# Nanobody design against a Hymenobacter RelE/ParE family toxin

Target, a type II toxin-antitoxin system RelE/ParE family toxin from Hymenobacter: MSETARTVNLTETFLDGLAAIQAYQGQAEAAKGRQLSSAIVDFACDVIGAFPHAYPRHHIPQHPDRDYRRAVFRRDYVLIYRVTENEVTFLLIYGARQNPPDTLPE

Starting nanobody (both chains are numbered sequentially): QVQLVESGGGLVQAGGSLRLSCAASGSLSSFFAIGWYRQAPGKERELVAAIIIRKGSTYYADSVKGRFTISRDNAKNTVYLQMNSLKPEDTAVYYCAAKPASSNRIYWGQGTQVTVSS

Predicted starting complex, target first:
């Protein structure tokens, strides 16, 4: 039996960050916020889902044995995700000019 | 099992154009995605462009957006990277990479050198 493609998981924390980005960028025009959030989801699910090792390792001292990665979308948004054999899990998204959160959800 | 052969690299003056080709040994429809990476000396390899085969959607790194275009010819089982308005910072080895729809394995070509002189 052939194995299927990696499952892409979007965590609650990632979705919360995405919603905040959509709201902020959609203050003047809601459609622009929705277009941005849709483009980010497409990037995460399709591009990173296909090529999860394309972006640099993100080192987390508390979990040195885990494969975390850090991608930047359009120079503006940092996506933190974890790669396993069968899954890509998006943990966090924040603006590149913002302070990153202190810890990552599992 | 999957073979990818890049061609079209070379030396070009800044502002010039090149078209890279990635010929696949099988039908493009067997892939989920095909992309182009590049690696300059002393730098990490970066994804430059990708096409999601069934959706037809494309991705470009910000450094090349508006200058590079990824496309395909299904009859020739080939994906292209049209590179316009080339800059010295585009100098790198360019690699074709493909992800089959049925596997998480990534297949890589051997690379083609692109050198942009000022």
């Amino acid at each position: 039996m052939s194995e299927t493609a990696r499952t892409v998981n979007l965590t609650e924390t990632f979705l919360d960050g995405l919603a905040a980005i959509q709201a902020y960028q959609g203050q003047a025009e809601a459609a622009k916020g929705r277009q941005l959030s849709s483009a980010i989801v497409d990037f995460a699910c399709d591009v990173i889902g296909a090529f999860p090792h394309a972006y640099p390792r993100h080192h987390i001292p508390q979990h040195p044995d885990r494969d975390y990665r850090r991608a930047v979308f359009r120079r503006d948004y940092v996506l933190i995700y974890r790669v396993t054999e069968n899954e890509v899990t998006f943990l966090l998204i924040y603006g590149a000019r913002q302070n990153p959160p202190d810890t990552l959800p599992e | 099992q999957v073979q990818l052969v890049e061609s079209g690299g070379g030396l070009v003056q800044a502002g010039g154009s090149l078209r890279l080709s990635c010929a696949a040994s099988g039908s493009l429809s067997s892939f989920f995605a095909i992309g182009w990476y590049r690696q300059a000396p002393g730098k990490e390899r970066e994804l430059v462009a990708a096409i999601i085969i069934r959706k037809g959607s494309t991705y470009y790194a910000d450094s090349v957006k508006g200058r590079f275009t990824i496309s395909r010819d299904n009859a020739k089982n080939t994906v292209y990277l049209q590179m316009n308005s080339l800059k010295p910072e585009d100098t790198a080895v360019y690699y074709c990479a493909a992800k089959p729809a049925s596997s998480n394995r990534i297949y890589w070509g051997q690379g083609t050198q692109v050198t942009v002189s000022s």

Nothing here was measured: all structures and all effects on binding are a model's predictions.

## CDR1 and the target helix

Q: How is the nanobody's F32L variant predicted to fare against the starting design?

A: It fares worse. In CDR1, F32 rests against the target's helical D46 and A50, whereas the leucine variant has no reliable pose. Leucine may offer less packing surface without suiting the acidic neighbor any better.

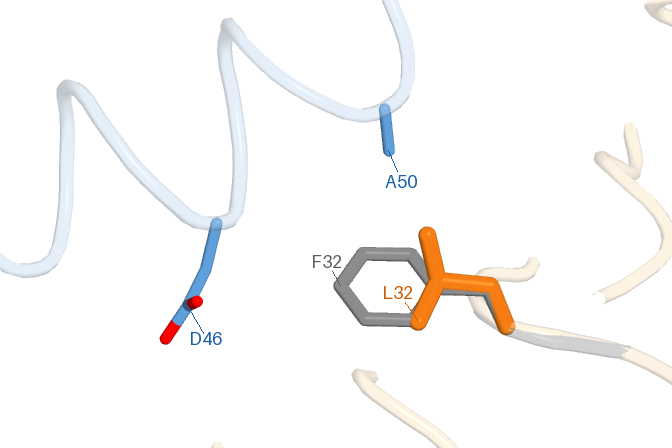
F32L overlaid on the earlier pose near target D46 and A50, with the old side chain gray, the new one orange and target residues blue. Throughout, dashed lines are the polar contacts of just the one model drawn; the description keeps to bonds found in a majority of the models.

Q: Claim: G35D is predicted to bind better than the current lead, still the starting design. Agree or disagree?

A: Disagree; it is predicted to bind far worse. G35 in CDR1 only grazes target F51, and with aspartate the model cannot place the binder confidently. Adding bulk and charge beside a hydrophobic ring is probably costly.

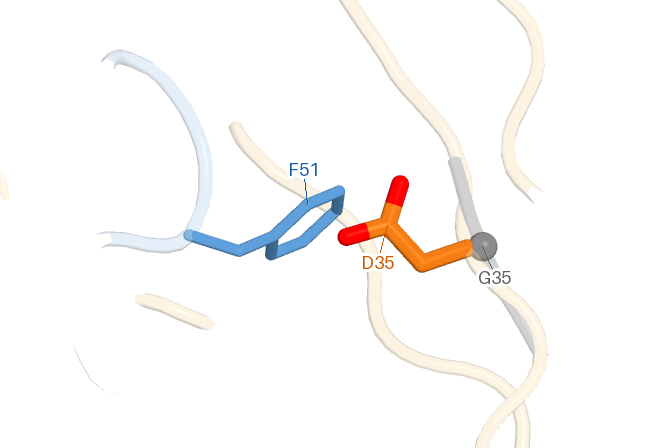
G35D overlaid on the earlier pose, with target F51.

Q: Does F32Q leave the predicted affinity intact?

A: No, predicted affinity rises sharply, and this design becomes the current lead. Q32 still lies against target A50 but no longer against D46, while the binder's K99 gains contact with target F51. A flexible, polar side chain may suit the edge of an acidic patch better than a hydrophobic one.

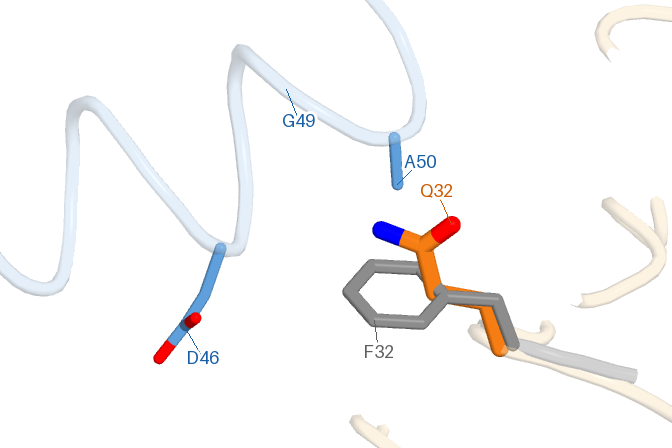
F32Q with target D46, G49 and A50.

## CDR3 and the target's N-terminal loop

Q: With N104L, is predicted binding tightened or loosened?

A: Loosened, and greatly. N104 in CDR3 hydrogen-bonds to the backbone of target T4, R6 and E85 and rests on A5 and R6. L104 only touches A5 and forms a backbone-to-backbone hydrogen bond with it, and binder K99 leaves target F51. Leucine's side chain cannot hydrogen-bond, which probably explains the loss.

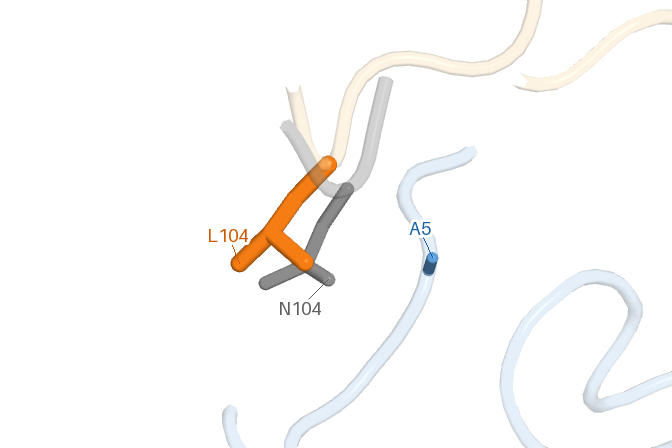
N104L near target A5, with the old binder overlaid on the new pose.

Q: How does S103N/N104D compare with the current lead in predicted binding?

A: Far worse, with no dependable pose. S103 only brushes target E3 and A5, while N104 supplies the hydrogen bonds just described. Aspartate lacks asparagine's donor group and would bring negative charge near target E3 and E85, although either replacement could be responsible.

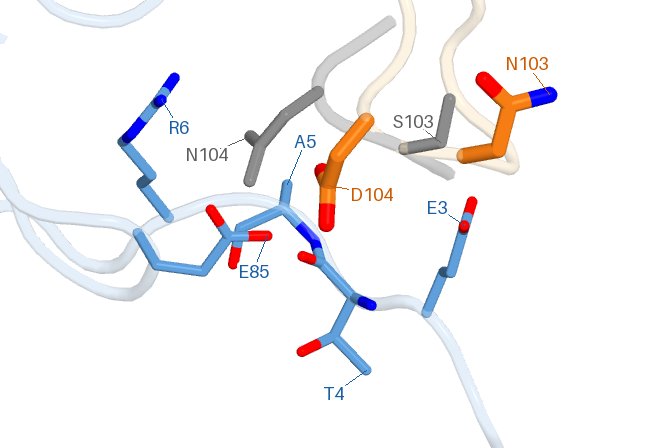
S103N/N104D overlaid on the earlier pose, with target E3, T4, A5, R6 and E85.

Q: Claim: Q32V/S102H improves on the current lead's predicted binding. Agree or disagree?

A: Disagree; the prediction is far worse, and the pose is uncertain. Valine removes the polar glutamine that lies against target A50, and histidine enlarges a CDR3 residue that only skims target E3, T4 and A5. Their effects cannot be separated.

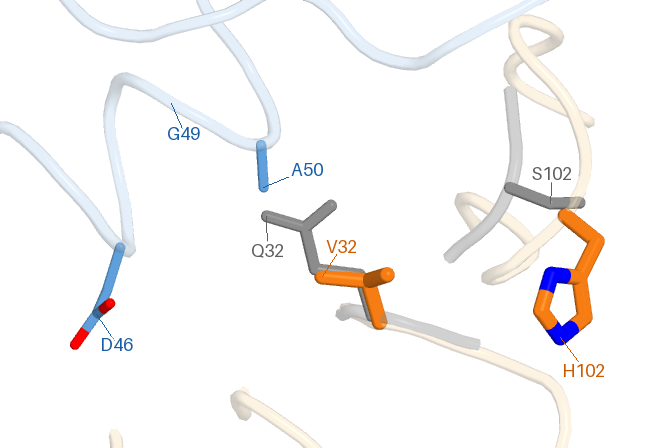
Q32V/S102H overlaid on the earlier pose, with target D46, G49 and A50.

## Around target F51

Q: Does predicted affinity survive A33W/S102N?

A: No, it drops steeply. Like A33 in CDR1, W33 contacts target F51, but the binder shifts, and N102 makes no lasting contact. Binder Q32 loses target A50, and framework Y37 loses F51 and A54.

New contacts evidently do not compensate: the binder's own A50 meets target F51, and its Y59 touches target A54 and hydrogen-bonds to that backbone. Crowding by tryptophan is plausible, though this design does not isolate it.

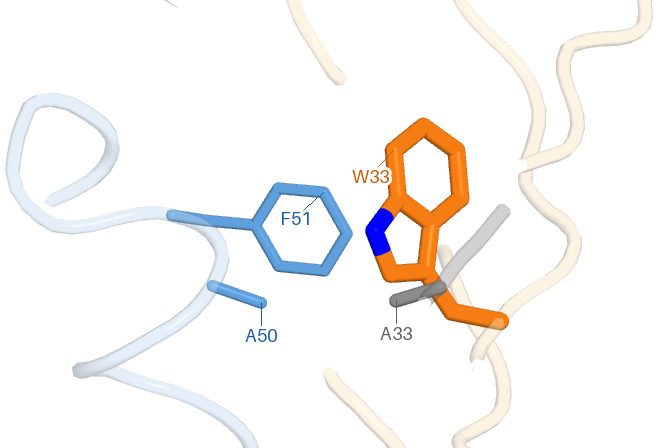
A33W with target A50 and F51.

Q: Is A33K/A50I expected to tighten or loosen binding?

A: To loosen it greatly, and no convincing pose emerges. In the current lead, binder A33 rests on target F51 and binder A50, in CDR2, just reaches it. Both replacements add bulk near that ring and lysine adds charge, so either could disrupt the fit.

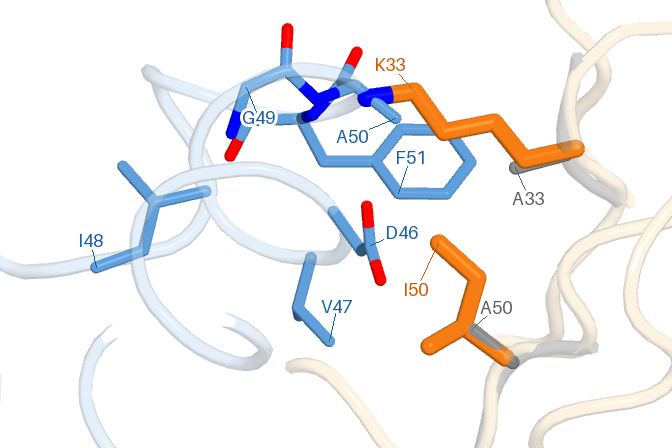
A33K/A50I overlaid on the earlier pose, with the target stretch from D46 to F51.

Q: How does I34V/S102V fare against the current lead in the predictions?

A: Better, and both replacements are carried forward. Position 34 in CDR1 still only grazes target F51, and position 102 still skims E3, T4 and A5. Framework L47 even loses its contact with target F51. The contacts do not explain the gain, and neither replacement can be credited alone.

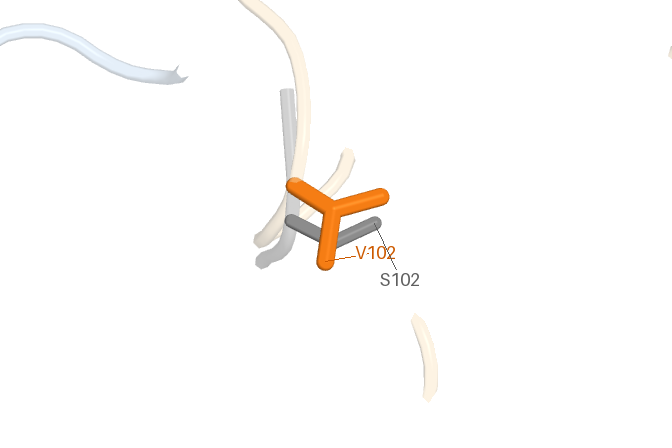
S102V, with no target residue close enough to be drawn.

## CDR2 and the edge of CDR3

Q: Claim: R54E makes a better predicted binder than the current lead. Agree or disagree?

A: Agree; it is predicted to bind better and becomes the current lead. Neither arginine nor glutamate at this CDR2 position keeps a steady contact with the target. The charge reversal may act indirectly, perhaps on the loop's shape, but the contacts give no explanation.

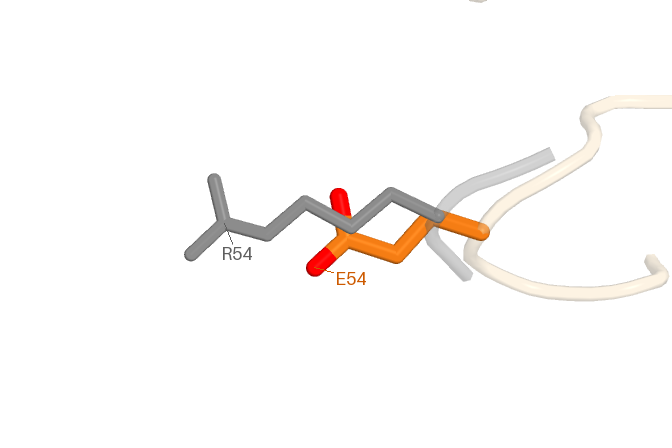
R54E, with no target residue near enough to be shown.

Q: Does Y59F preserve the predicted affinity?

A: Yes, it is about unchanged, and the current lead stays. Both rings at this CDR2 position lie against F43 and V47 on the target helix. The tyrosine hydroxyl therefore seems dispensable in this design.

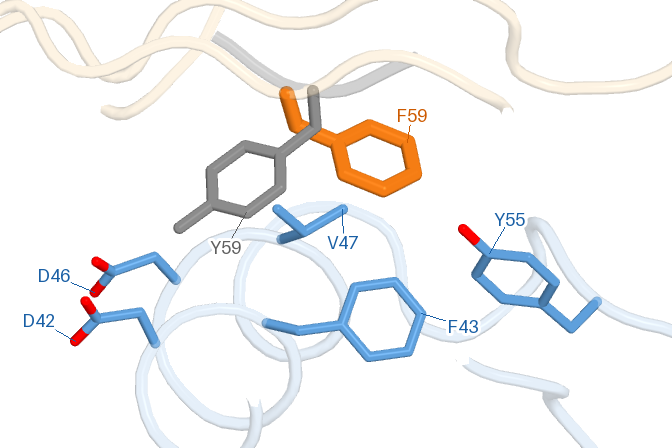
Y59F with target D42, F43, D46, V47 and Y55.

Q: Does V102Y tighten or loosen modelled binding?

A: Seemingly neither, so V102 stays. Tyrosine, like valine, only brushes target E3, T4 and A5. This peripheral position apparently has room for a ring but gains nothing from it.

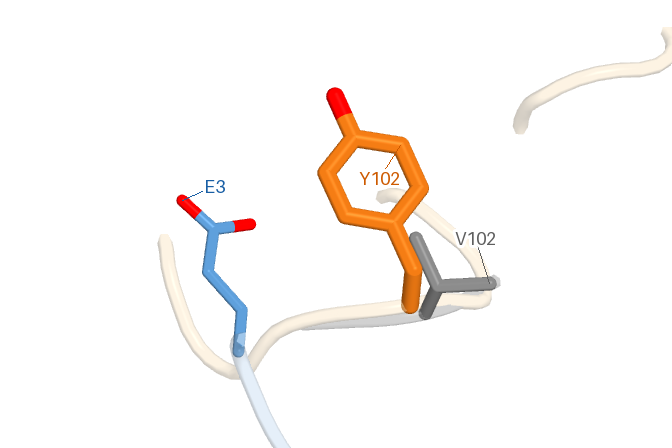
V102Y with target E3.

Q: Briefly, how is Y59D predicted to fare against the current lead?

A: Far worse. D59 keeps contact with target F43 but loses V47, which binder I52 now touches. A short, charged side chain probably covers this hydrophobic patch poorly, and it may be repelled by nearby target D42 and D46. Together with Y59F, this suggests that the ring is what matters.

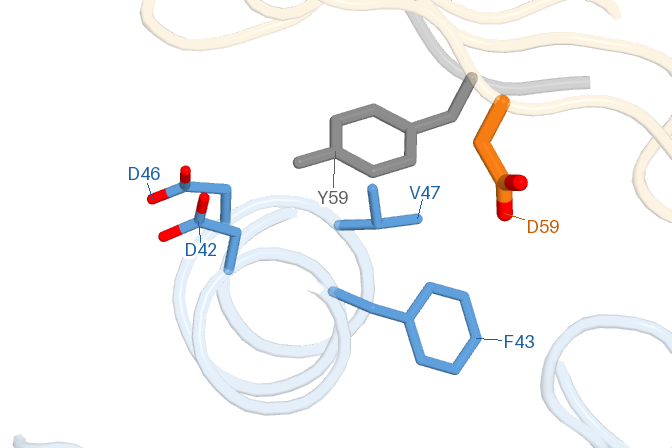
Y59D with target D42, F43, D46 and V47.

## The F51 patch and its rim

Q: Claim: A33V is expected to bind better than the current lead. Agree or disagree?

A: Disagree; it is expected to bind far worse. Valine still touches target F51, but the pose moves. Binder K55 loses its packing and salt bridge with target D46, and Q32 exchanges contact with target A50 for a hydrogen bond to the D46 backbone. Binder A50 and I52 pick up target V47 and D42, respectively.

Even modest extra bulk at position 33 seems to displace the binder, which also fits the designs containing tryptophan and lysine there.

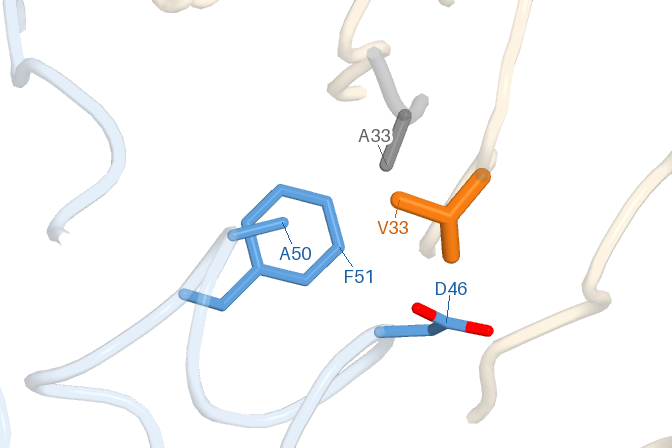
A33V with target D46, A50 and F51.

Q: Is predicted affinity left intact by A97D?

A: No, it drops. At the base of CDR3, alanine and aspartate both make only glancing contact with target F51, so no lost contact explains the result. As with G35D, a charge near this hydrophobic patch may be unfavorable.

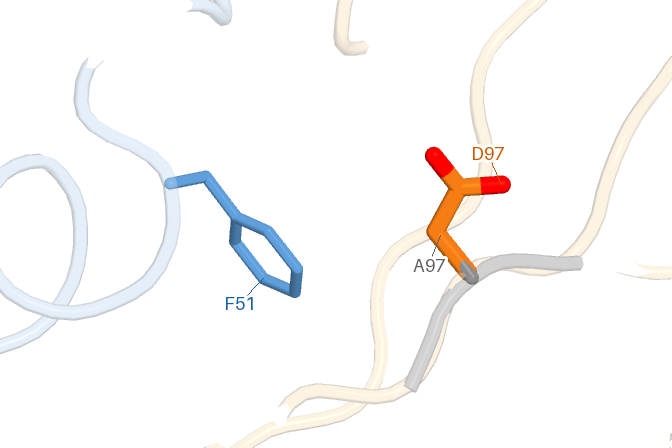
A97D with target F51.

Q: With Y59F/V102Y, is predicted binding tighter or looser?

A: Neither, by the look of it, and the current lead is kept. F59 preserves the packing against target F43 and V47, while Y102 stays at the fringe of E3, T4 and A5. The replacements are about neutral together, as they are separately.

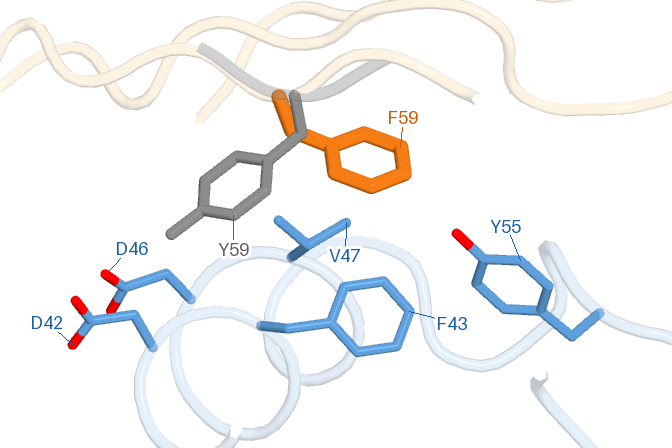
Y59F in the Y59F/V102Y design, with target D42, F43, D46, V47 and Y55.

Q: How does V34H compare with the current lead in predicted binding?

A: It fares far worse. Histidine grazes target F51 just as valine does, so the contacts do not account for it. This position usually points into a nanobody's core, where a larger, polar ring could disturb the support for CDR1.

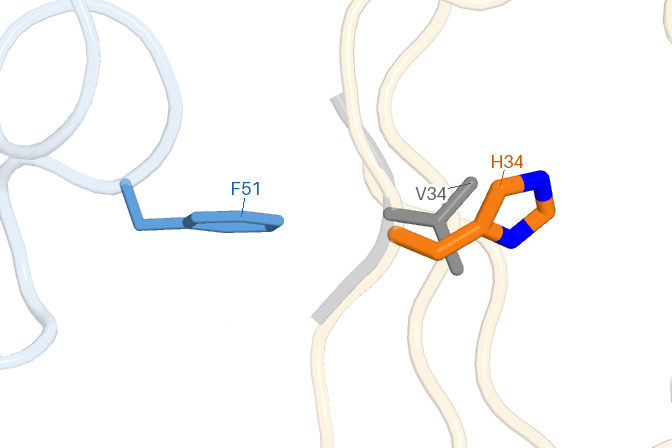
V34H with target F51.

Q: Claim: Q32F/V102T is a better predicted binder than the current lead. Agree or disagree?

A: Disagree; it is predicted to bind worse. F32 again lies against target D46 as well as A50, and binder K55 stops packing against D46. T102 skims target E3, T4 and A5 as valine does. The result agrees with the earlier preference for glutamine at 32, though threonine may contribute.

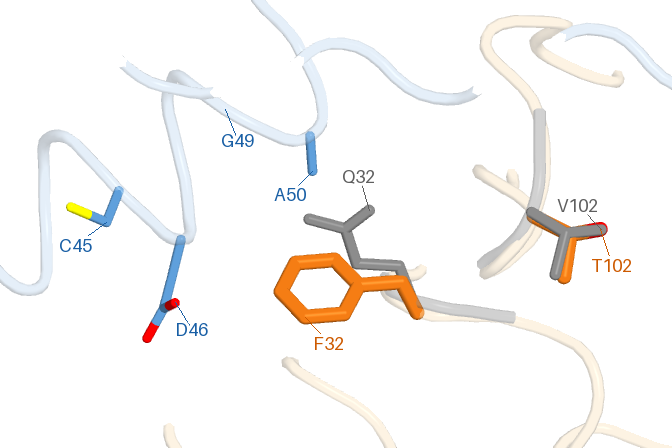
Q32F/V102T with target C45, D46, G49 and A50.

## What this target wants

The best design overall carries F32Q/I34V/R54E/S102V. Its modelled interface is confident, and it is predicted to bind far better than the starting design.

Final nanobody: QVQLVESGGGLVQAGGSLRLSCAASGSLSSFQAVGWYRQAPGKERELVAAIIIEKGSTYYADSVKGRFTISRDNAKNTVYLQMNSLKPEDTAVYYCAAKPAVSNRIYWGQGTQVTVSS

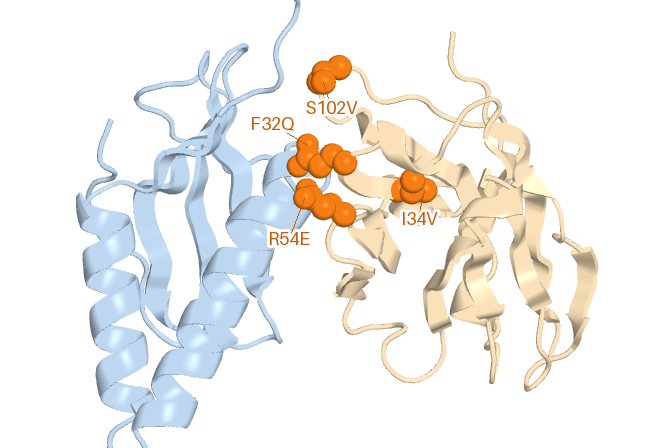
The whole final complex, with the target pale blue, the binder pale orange and the side chains that differ from the start as orange spheres.

The predictions favor a close fit around target F51, which is contacted by binder A33, Y37, K99 and I106, while Y37 and L47 cover target A54. They favor keeping alanine at 33, glycine at 35 and alanine at 97, and a modest aliphatic residue at 34. Added bulk or charge in this region is best avoided.

Along the target helix, the predictions favor polar glutamine at binder position 32, against target A50, and an aromatic ring rather than aspartate at 59, against F43 and V47. Binder K55 forms salt bridges with target D42 and D46, I52 rests on D46, and framework D62 pairs with target R75, although no design tests replacements at those positions.

In CDR3, the predictions favor asparagine at 104, whose amide can hydrogen-bond to the backbone of target R6 and E85, over a hydrophobic or probably an acidic residue. Position 102 accepts valine or tyrosine. Glutamate is favored over arginine at 54, even without a steady contact with the target.